Mutating a minibinder against a Chthonomonas DinB superfamily protein

The starting design is a helical minibinder of 69 residues that rests its second helix against a DinB superfamily protein from Chthonomonas.

Target sequence, possibly one domain of the protein: MLPPFVRANLVSALQNTPTVLEALTASVPLGSPIWDIRPDPKRFTLREVLAHLADWEEVFQNRIIRIRDEYLPKLPDLDPDEFAQQHHYAASDPHRQRDLFAERRQATVEIVKGLPNRAWERKGRYMEESPRVKGPMTIESWIAQMVAHDVYHIRQIVDWLAYTQQGRKE

Starting design: SEKEKLKKDLEKLQELIEKIKKGDDELDEEELKEAKENALDLVYYITEVMGYNGPELQEKIKEVKEVIN

Predicted structure:
């Protein structure tokens, strides 16, 4: 169980991510080829990352709501590559997806701020077929995972942007 | 119905109470801790999420407090 000031710092981190994404991407023109570079063939492009973040915000939000409202809910372990295909990330508008993420994150933060302290300790579990996660996870653990997930993709965005700047320098 | 859902939830709570009472005989330290946490969470769920408040629930809450201590 994390101290209250650590919980507050996690909420602050969640609130800050939309500002960071805006600063990194808002000035990139919609028609720029940078949106579609694929420096790593096994990972998303910049366009796809922003769509993924917008989609996964709903996934995380739904997990929190279910744990708040149910007793020990079974949560699906969803496949982001399937979502990318089904929702056509490669054809998405990255500025609209970034803005959609920010809107959804604001809603998530309001939900989290409304949680009583006891609710942070409430648990959900992945379906039994998940090979990666065993046992229940608390809302506190899911919020911490959201912060880590934000940082993972921020680093990816920075790296992809730097990739094109390296070519321009020459 | 709400009445049937409450009955099922109280049955789940009774099962957890019995599991905790058996304690060291059937559960390791981690399993016992989890059973106690689940019982407290089920009490919270019935009272704070579902909003039930009645004498049968109050008797079960008392029993939970006794077996956890």
């Amino acid at each position: 169980m994390l101290p209250p000031f650590v919980r507050a710092n996690l909420v602050s981190a969640l609130q800050n991510t939309p500002t960071v994404l805006e600063a990194l991407t808002a000035s990139v023109p919609l028609g720029s080829p940078i949106w579609d570079i694929r420096p790593d063939p096994k990972r998303f492009t910049l366009r796809e990352v922003l769509a993924h973040l917008a989609d996964w915000e709903e996934v995380f939000q739904n997990r929190i709501i279910r744990i708040r409202d149910e007793y020990l809910p079974k949560l699906p372990d969803l496949d982001p590559d399937e979502f990318a295909q089904q929702h056509h990330y490669a054809a998405s508008d990255p500025h609209r997806q970034r803005d959609l993420f920010a809107e959804r994150r604001q809603a998530t933060v309001e939900i989290v701020k409304g949680l009583p302290n006891r609710a942070w300790e409430r648990k959900g579990r992945y379906m039994e077929e998940s090979p990666r996660v065993k046992g229940p996870m608390t809302i506190e653990s899911w919020i911490a995972q959201m912060v880590a997930h934000d940082v993972y993709h921020i680093r990816q965005i920075v790296d992809w942007l730097a990739y094109t700047q390296q070519g321009r320098k020459e | 119905s709400e009445k049937e859902k409450l009955k099922k939830d109280l049955e789940k709570l009774q099962e957890l109470i019995e599991k905790i009472k058996k304690g060291d005989d059937e559960l390791d330290e981690e399993e016992l801790k989890e059973a106690k946490e689940n019982a407290l969470d089920l009490v919270y769920y019935i009272t704070e999420v579902m909003g039930y408040n009645g004498p049968e629930l109050q008797e079960k809450i008392k029993e939970v407090k006794e077996v956890i201590n």

On one side, the binder's Leu42, Tyr45 and Val49 cover the target's stretch from Asp69 to Tyr71, and its Asn38 makes a backbone hydrogen bond with target Tyr71. On the other, its Glu37, Asp41 and Tyr44 meet a basic patch of the target: Arg118 in a helix, and Arg122 and Lys123 in a loop.

All structures and outcomes here are computed rather than measured, with each effect resting on how favorably a modelled interface is rated. Every trial mutates the best design so far and is compared with it.

Trial 1. D41F replaces the binder's Asp41, in helix 2, which forms salt bridges with target Arg118 and Arg122 and lies against Tyr71. Where is the variant predicted to stand relative to the starting design? Result: Far behind. It cannot be placed reliably on the target. The likely reason is that a bulky, neutral ring cannot supply the negative charge these arginines favor.

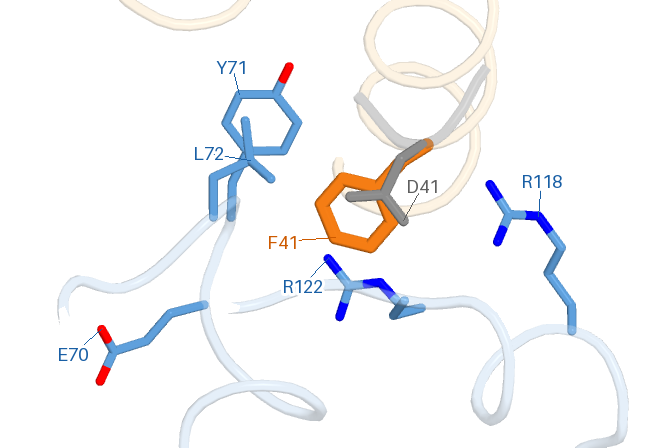
D41F overlaid on the earlier pose, with the old side chain gray, the new one orange, and target residues including Tyr71, Arg118 and Arg122 blue. Only one of the repeated predictions is pictured each time, with dashes for its possible hydrogen bonds; the description keeps to bonds found in a majority of the models.

Trial 2. L40Q and L42Y alter helix 2, where Leu40 grazes target Arg118 and Leu42 rests on target Tyr71. Is predicted binding gained or reduced? Result: Neither; it is about unchanged, and the starting design stays. Gln40 and Tyr42 make the same contacts as the leucines. Unless the effects cancel, position 40 seems to accept a polar group and position 42 a ring.

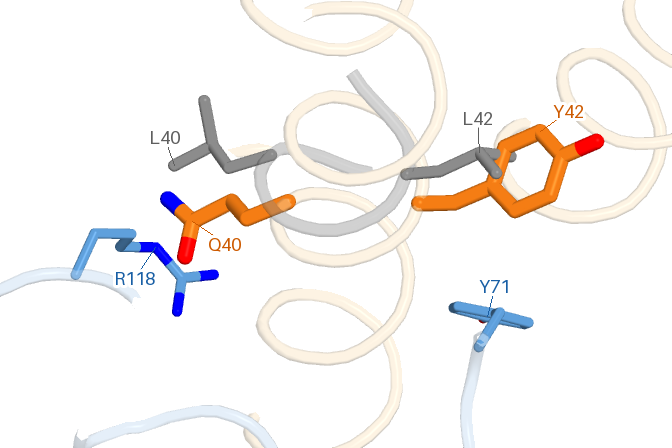
L40Q and L42Y beside target Tyr71 and Arg118.

Trial 3. L40E changes the leucine that grazes target Arg118, and N53D changes a loop residue with no lasting target contact. What happens to predicted affinity? Result: It rises, and both mutations are carried forward. Glu40 still only brushes Arg118, and Asp53 stays clear. Extra negative charge may suit the target's basic patch from a distance, but neither mutation can be credited alone.

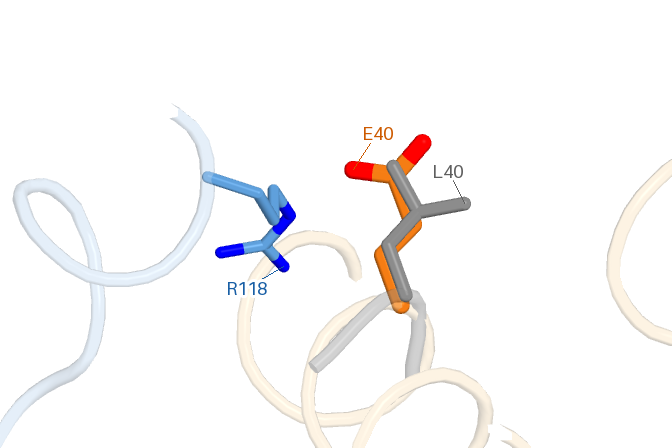
L40E beside target Arg118.

Trial 4. L42I swaps the leucine resting on target Tyr71 for its isomer. Where does the modelled variant stand against the best design so far? Result: Far behind, with no dependable binding position. Isoleucine is just as hydrophobic but branches next to the backbone, which may crowd the helix or spoil the fit against Tyr71.

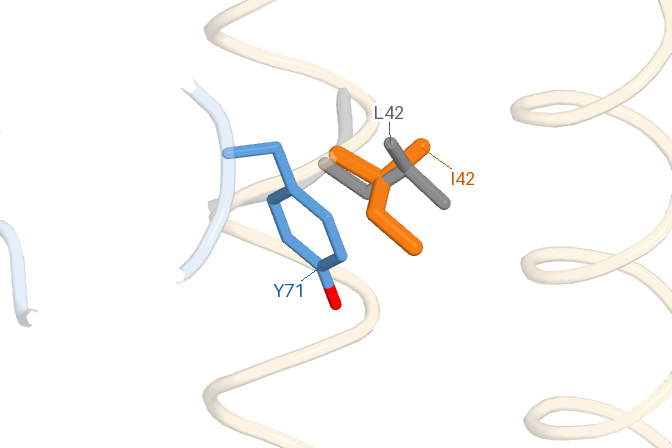
L42I overlaid on the earlier pose, near target Tyr71.

Trial 5. L42Y and V49Y put tyrosines in helix 2, in place of the leucine against target Tyr71 and the valine against target Asp69. Is binding expected to be gained or reduced? Result: Greatly reduced, and the modelled placement becomes uncertain. Tyr42 appears tolerated in trial 2, so suspicion falls on Tyr49, which may be too large for the spot. The pairing leaves this unproven.

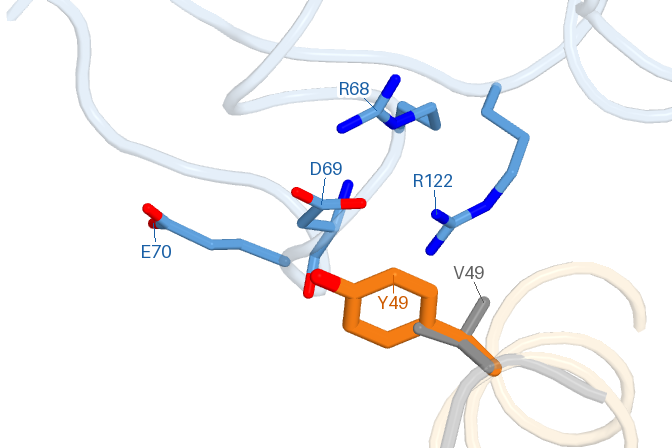
V49Y overlaid on the earlier pose, near target Arg68, Asp69, Glu70 and Arg122.

Trial 6. N38M replaces the asparagine that has a backbone hydrogen bond with target Tyr71 and touches Leu72. Y45K replaces the ring lying across target Glu70 and Tyr71. What happens to computed affinity? Result: It falls steeply, and no trustworthy arrangement emerges. Methionine may fit the loop poorly, while lysine gives up a broad ring and brings positive charge near target Arg122. Either could be responsible.

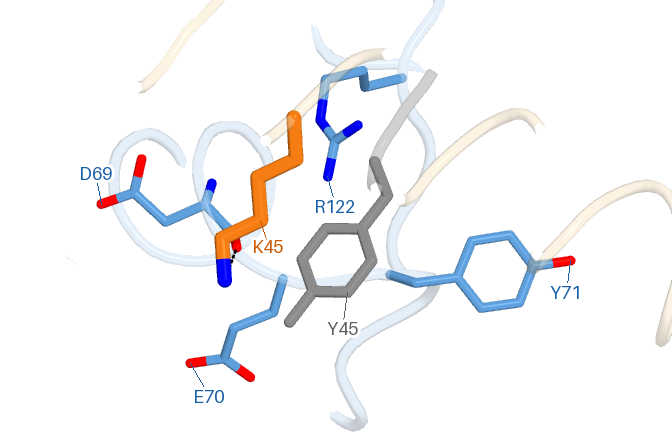
Y45K with target Asp69, Glu70, Tyr71 and Arg122.

Trial 7. L57M changes a leucine in helix 3 that has no consistent contact with the target. Where is this variant predicted to stand? Result: Behind the best design so far. Met57 does not engage the target either, so contacts do not explain the loss. A more flexible side chain might disturb the binder's own packing.

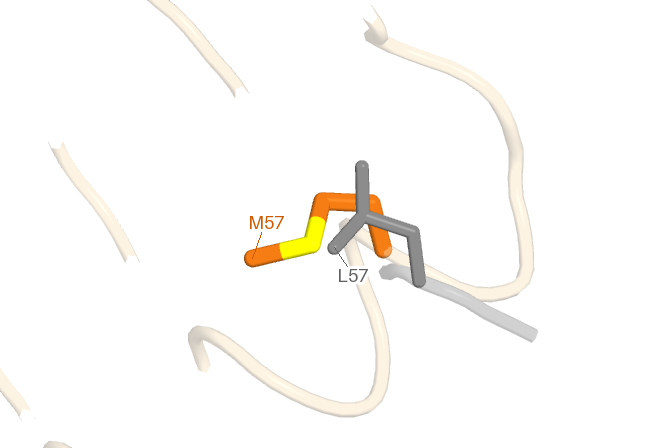
L57M, with no target residue close enough to show.

Trial 8. E34D and E37A alter helix 2 glutamates that form salt bridges with the target, Glu34 with Arg125 and Glu37 with Lys123. Is modelled binding gained or reduced? Result: Sharply reduced, leaving the binder without a clear position. Aspartate keeps the charge but shortens its reach, and alanine removes it. Weaker pairing with the basic loop is plausible, though each mutation's share is unknown.

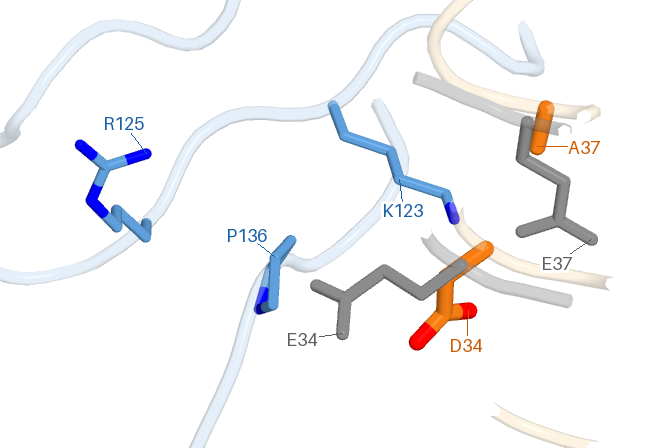
E34D and E37A with target Lys123, Arg125 and Pro136.

Trial 9. E34K and D41R reverse the charges of Glu34, paired with target Arg125, and Asp41, paired with target Arg118 and Arg122 and touching Tyr71. What happens to predicted affinity? Result: It falls a long way, and the complex cannot be modelled with confidence. Both new side chains would face like charges, so repulsion is the likely cause. As in trial 1, a variant lacking Asp41 fares poorly.

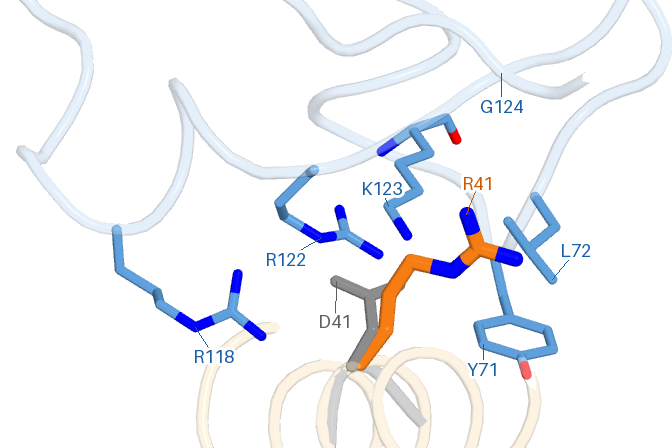
D41R overlaid on the earlier pose, near target Tyr71, Arg118, Arg122 and Lys123.

Trial 10. L42V shortens the side chain against target Tyr71, and V49K puts a long, positive one where valine meets target Asp69. Where does the variant stand in predicted binding? Result: Far behind, with no reliable placement. Valine shares the branching of the isoleucine in trial 4, and lysine could be repelled by target Arg68 or Arg122 despite the acid nearby. The effects cannot be separated.

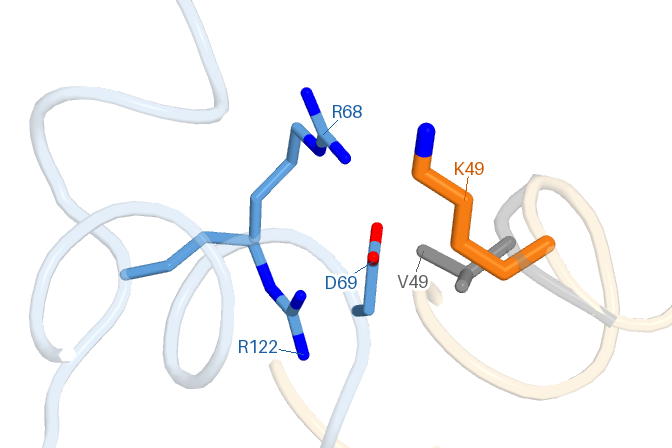
V49K overlaid on the earlier pose, near target Arg68, Asp69 and Arg122.

Trial 11. L16E puts an acid in helix 1, replacing a leucine that only brushes target Tyr71. Is binding predicted to be gained or reduced? Result: Greatly reduced. Glu16 finds no lasting partner, the binder's Glu34 loses its salt bridge to target Arg125, and its Asn38 comes off target Leu72. In this design, the leucine may help support the neighboring helix.

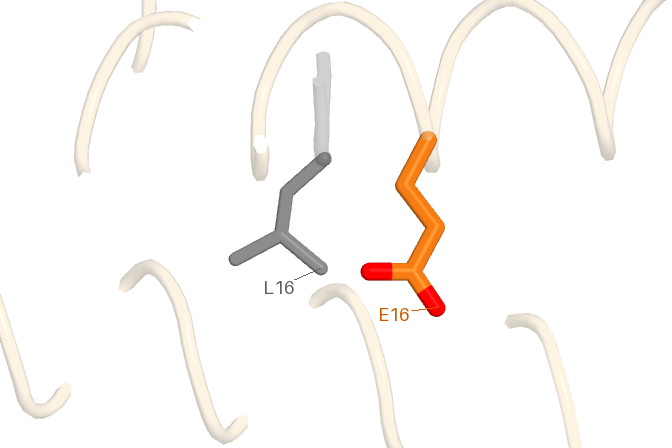
L16E with the old binder overlaid on the new pose and no target residue close enough to show.

Trial 12. L42F introduces phenylalanine where Leu42 rests on target Tyr71. What happens to modelled affinity? Result: It rises, and L42F is carried forward. Phe42 keeps the Tyr71 contact, and the gain comes even though the binder's Glu34 loses its bridge to target Arg125. A flat ring probably covers Tyr71 well without branching near the backbone. The similar tyrosine only draws level in trial 2, perhaps because of its hydroxyl or the accompanying mutation.

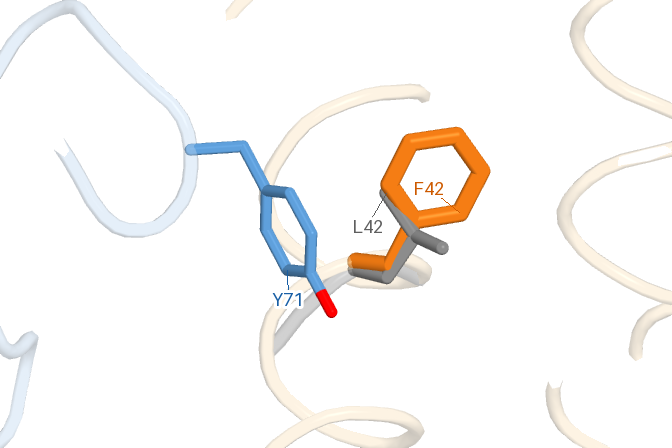
L42F beside target Tyr71.

Trial 13. E34M replaces a glutamate that now just grazes target Pro136, and Y44A removes the ring lying against target Arg118 and Arg122. Where is the variant expected to stand? Result: Far behind the best design so far, and its position is uncertain. Aromatic rings sit well against arginine, so losing Tyr44 is the likelier cause, although E34M may contribute.

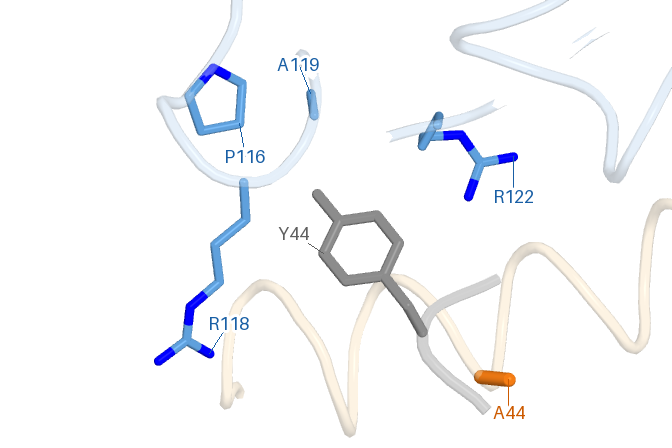
Y44A with target Pro116, Arg118, Ala119 and Arg122.

Trial 14. L16E again replaces the helix 1 leucine that brushes target Tyr71, now in a binder carrying Phe42. Is computed binding gained or reduced? Result: Gained, and L16E is carried forward. Glu16 lightly touches target Tyr71, Leu72 and Arg125. The binder's Asp9 now lies against Tyr71, and its Lys12 hydrogen-bonds to the backbone of Tyr71 and Leu72. Only Phe42 distinguishes this variant from that of trial 11, so the larger ring may make up for the lost leucine and let helix 1 settle against the loop.

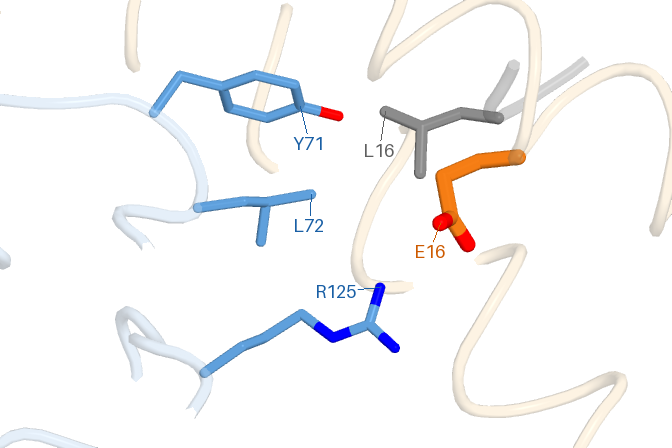
L16E with target Tyr71, Leu72 and Arg125, the old binder overlaid on the new pose.

Trial 15. L57M, at the helix 3 position away from the target, is applied to the updated design. What happens to predicted affinity? Result: It falls steeply. Met57 stays out of contact, yet the binder's Asp9 and Lys12 lose their hold on target Tyr71. Together with trial 7, this suggests that Leu57 matters indirectly, perhaps by keeping the helices in place.

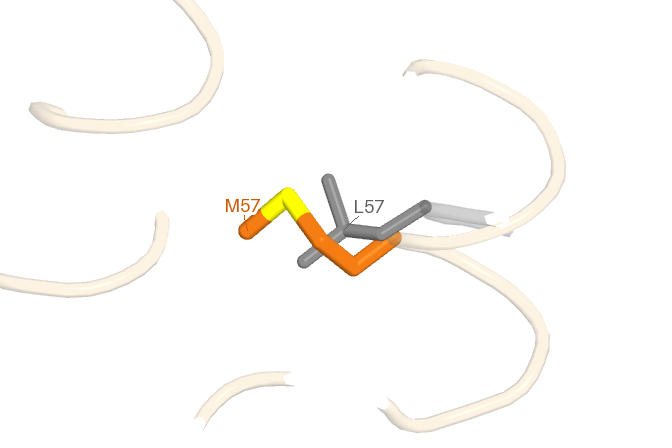
L57M with the old binder overlaid on the new pose and no target residue close enough to show.

Trial 16. Y44F removes the hydroxyl from the helix 2 ring that lies against target Arg118 and Arg122. Where does the modelled variant stand? Result: Far behind the best design so far. Phe44 still meets both arginines, so the contacts leave the drop unexplained. The more polar tyrosine ring may simply suit this charged surface better.

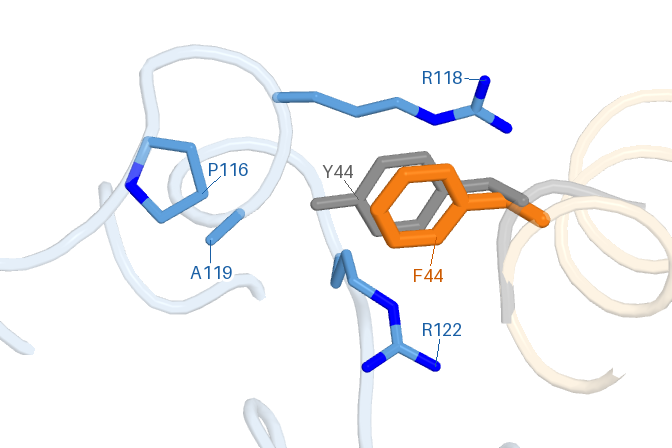
Y44F with target Pro116, Arg118, Ala119 and Arg122.

Trial 17. E15K reverses the charge of a helix 1 residue that has no lasting target contact. Is predicted binding gained or reduced? Result: Greatly reduced. Lys15 also stays off the target, while the binder's Asp9 and Lys12 come away from target Tyr71. The new positive charge may unsettle nearby Lys12 or be unwelcome near the target's basic patch.

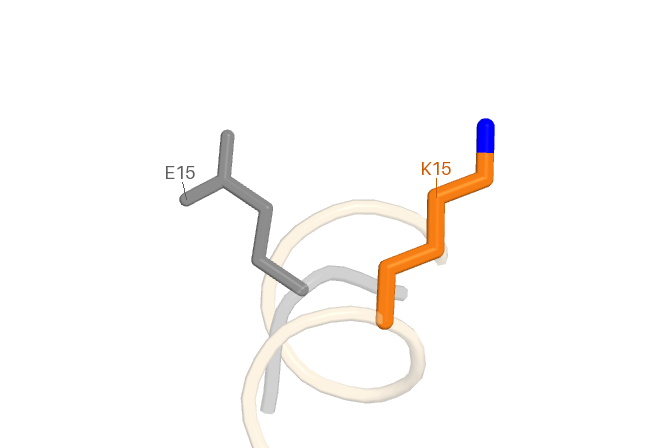
E15K with the old binder overlaid on the new pose and no target residue close enough to show.

Trial 18. E37Y replaces the helix 2 glutamate that forms a salt bridge with target Lys123. What happens to expected affinity? Result: It falls a long way. Tyr37 lies against Lys123 and hydrogen-bonds to the target backbone at Glu121 and Lys123, but the salt bridge is gone, as are the contacts of the binder's Asp9 and Lys12 with target Tyr71. The new interactions apparently do not repay these losses.

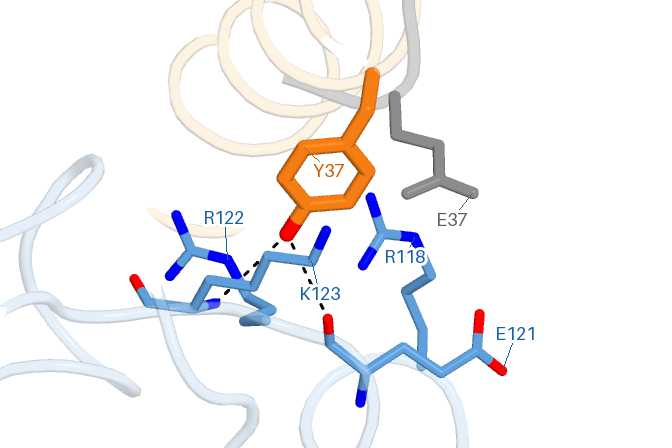
E37Y with target Arg118, Glu121, Arg122 and Lys123.

Trial 19. M50R changes a helix 2 methionine that does not consistently touch the target. Where is the variant predicted to stand? Result: Far behind the best design so far. Arg50 finds no target partner, and the binder's Asp9 and Lys12 again let go of target Tyr71. Disturbed packing within the binder or added positive charge could be the cause.

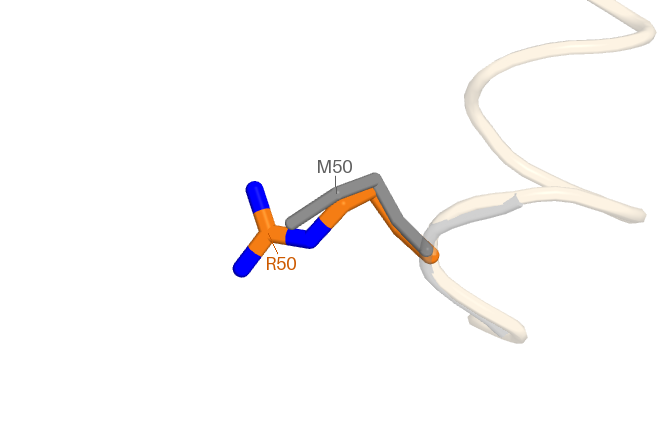
M50R, with no target residue close enough to show.

The best design overall comes from trial 14 and carries L16E, L40E, L42F and N53D. It has a confidently modelled interface and is predicted to bind far better than the starting design.

Final design: SEKEKLKKDLEKLQEEIEKIKKGDDELDEEELKEAKENAEDFVYYITEVMGYDGPELQEKIKEVKEVIN

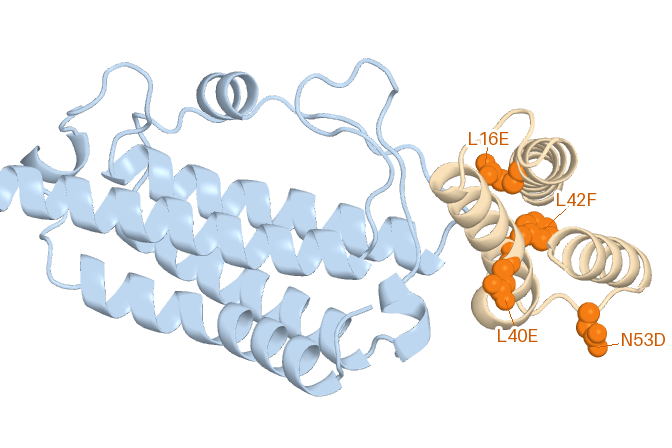
The whole final complex, with the target pale blue, the binder pale orange, and side chains that differ from the start as orange spheres.

The predictions favor a binder that surrounds target Tyr71. Phenylalanine does best at binder position 42, alongside Tyr45, Asn38 at the loop backbone, and a compact Val49 against target Asp69. With Phe42 present, glutamate is favored at 16, and the binder's Asp9 and Lys12 join in around Tyr71. These helix 1 contacts seem fragile, since even mutations away from the interface remove them.

Facing the target's basic patch, the predictions favor acids and a tyrosine: Asp41 for Arg118 and Arg122, Glu37 for Lys123, and Tyr44, hydroxyl included, against the arginines. Glu40 and Asp53 help as a pair. The binder's Lys19 remains close to the like charge of target Arg125, an untested place for improvement.

The predictions disfavor side chains that branch near the backbone at 42, removal of the acids at 37 and 41, and disturbance of Met50 or Leu57. Every variant that adds a lysine or arginine also fares much worse, although several carry another mutation that could share the blame.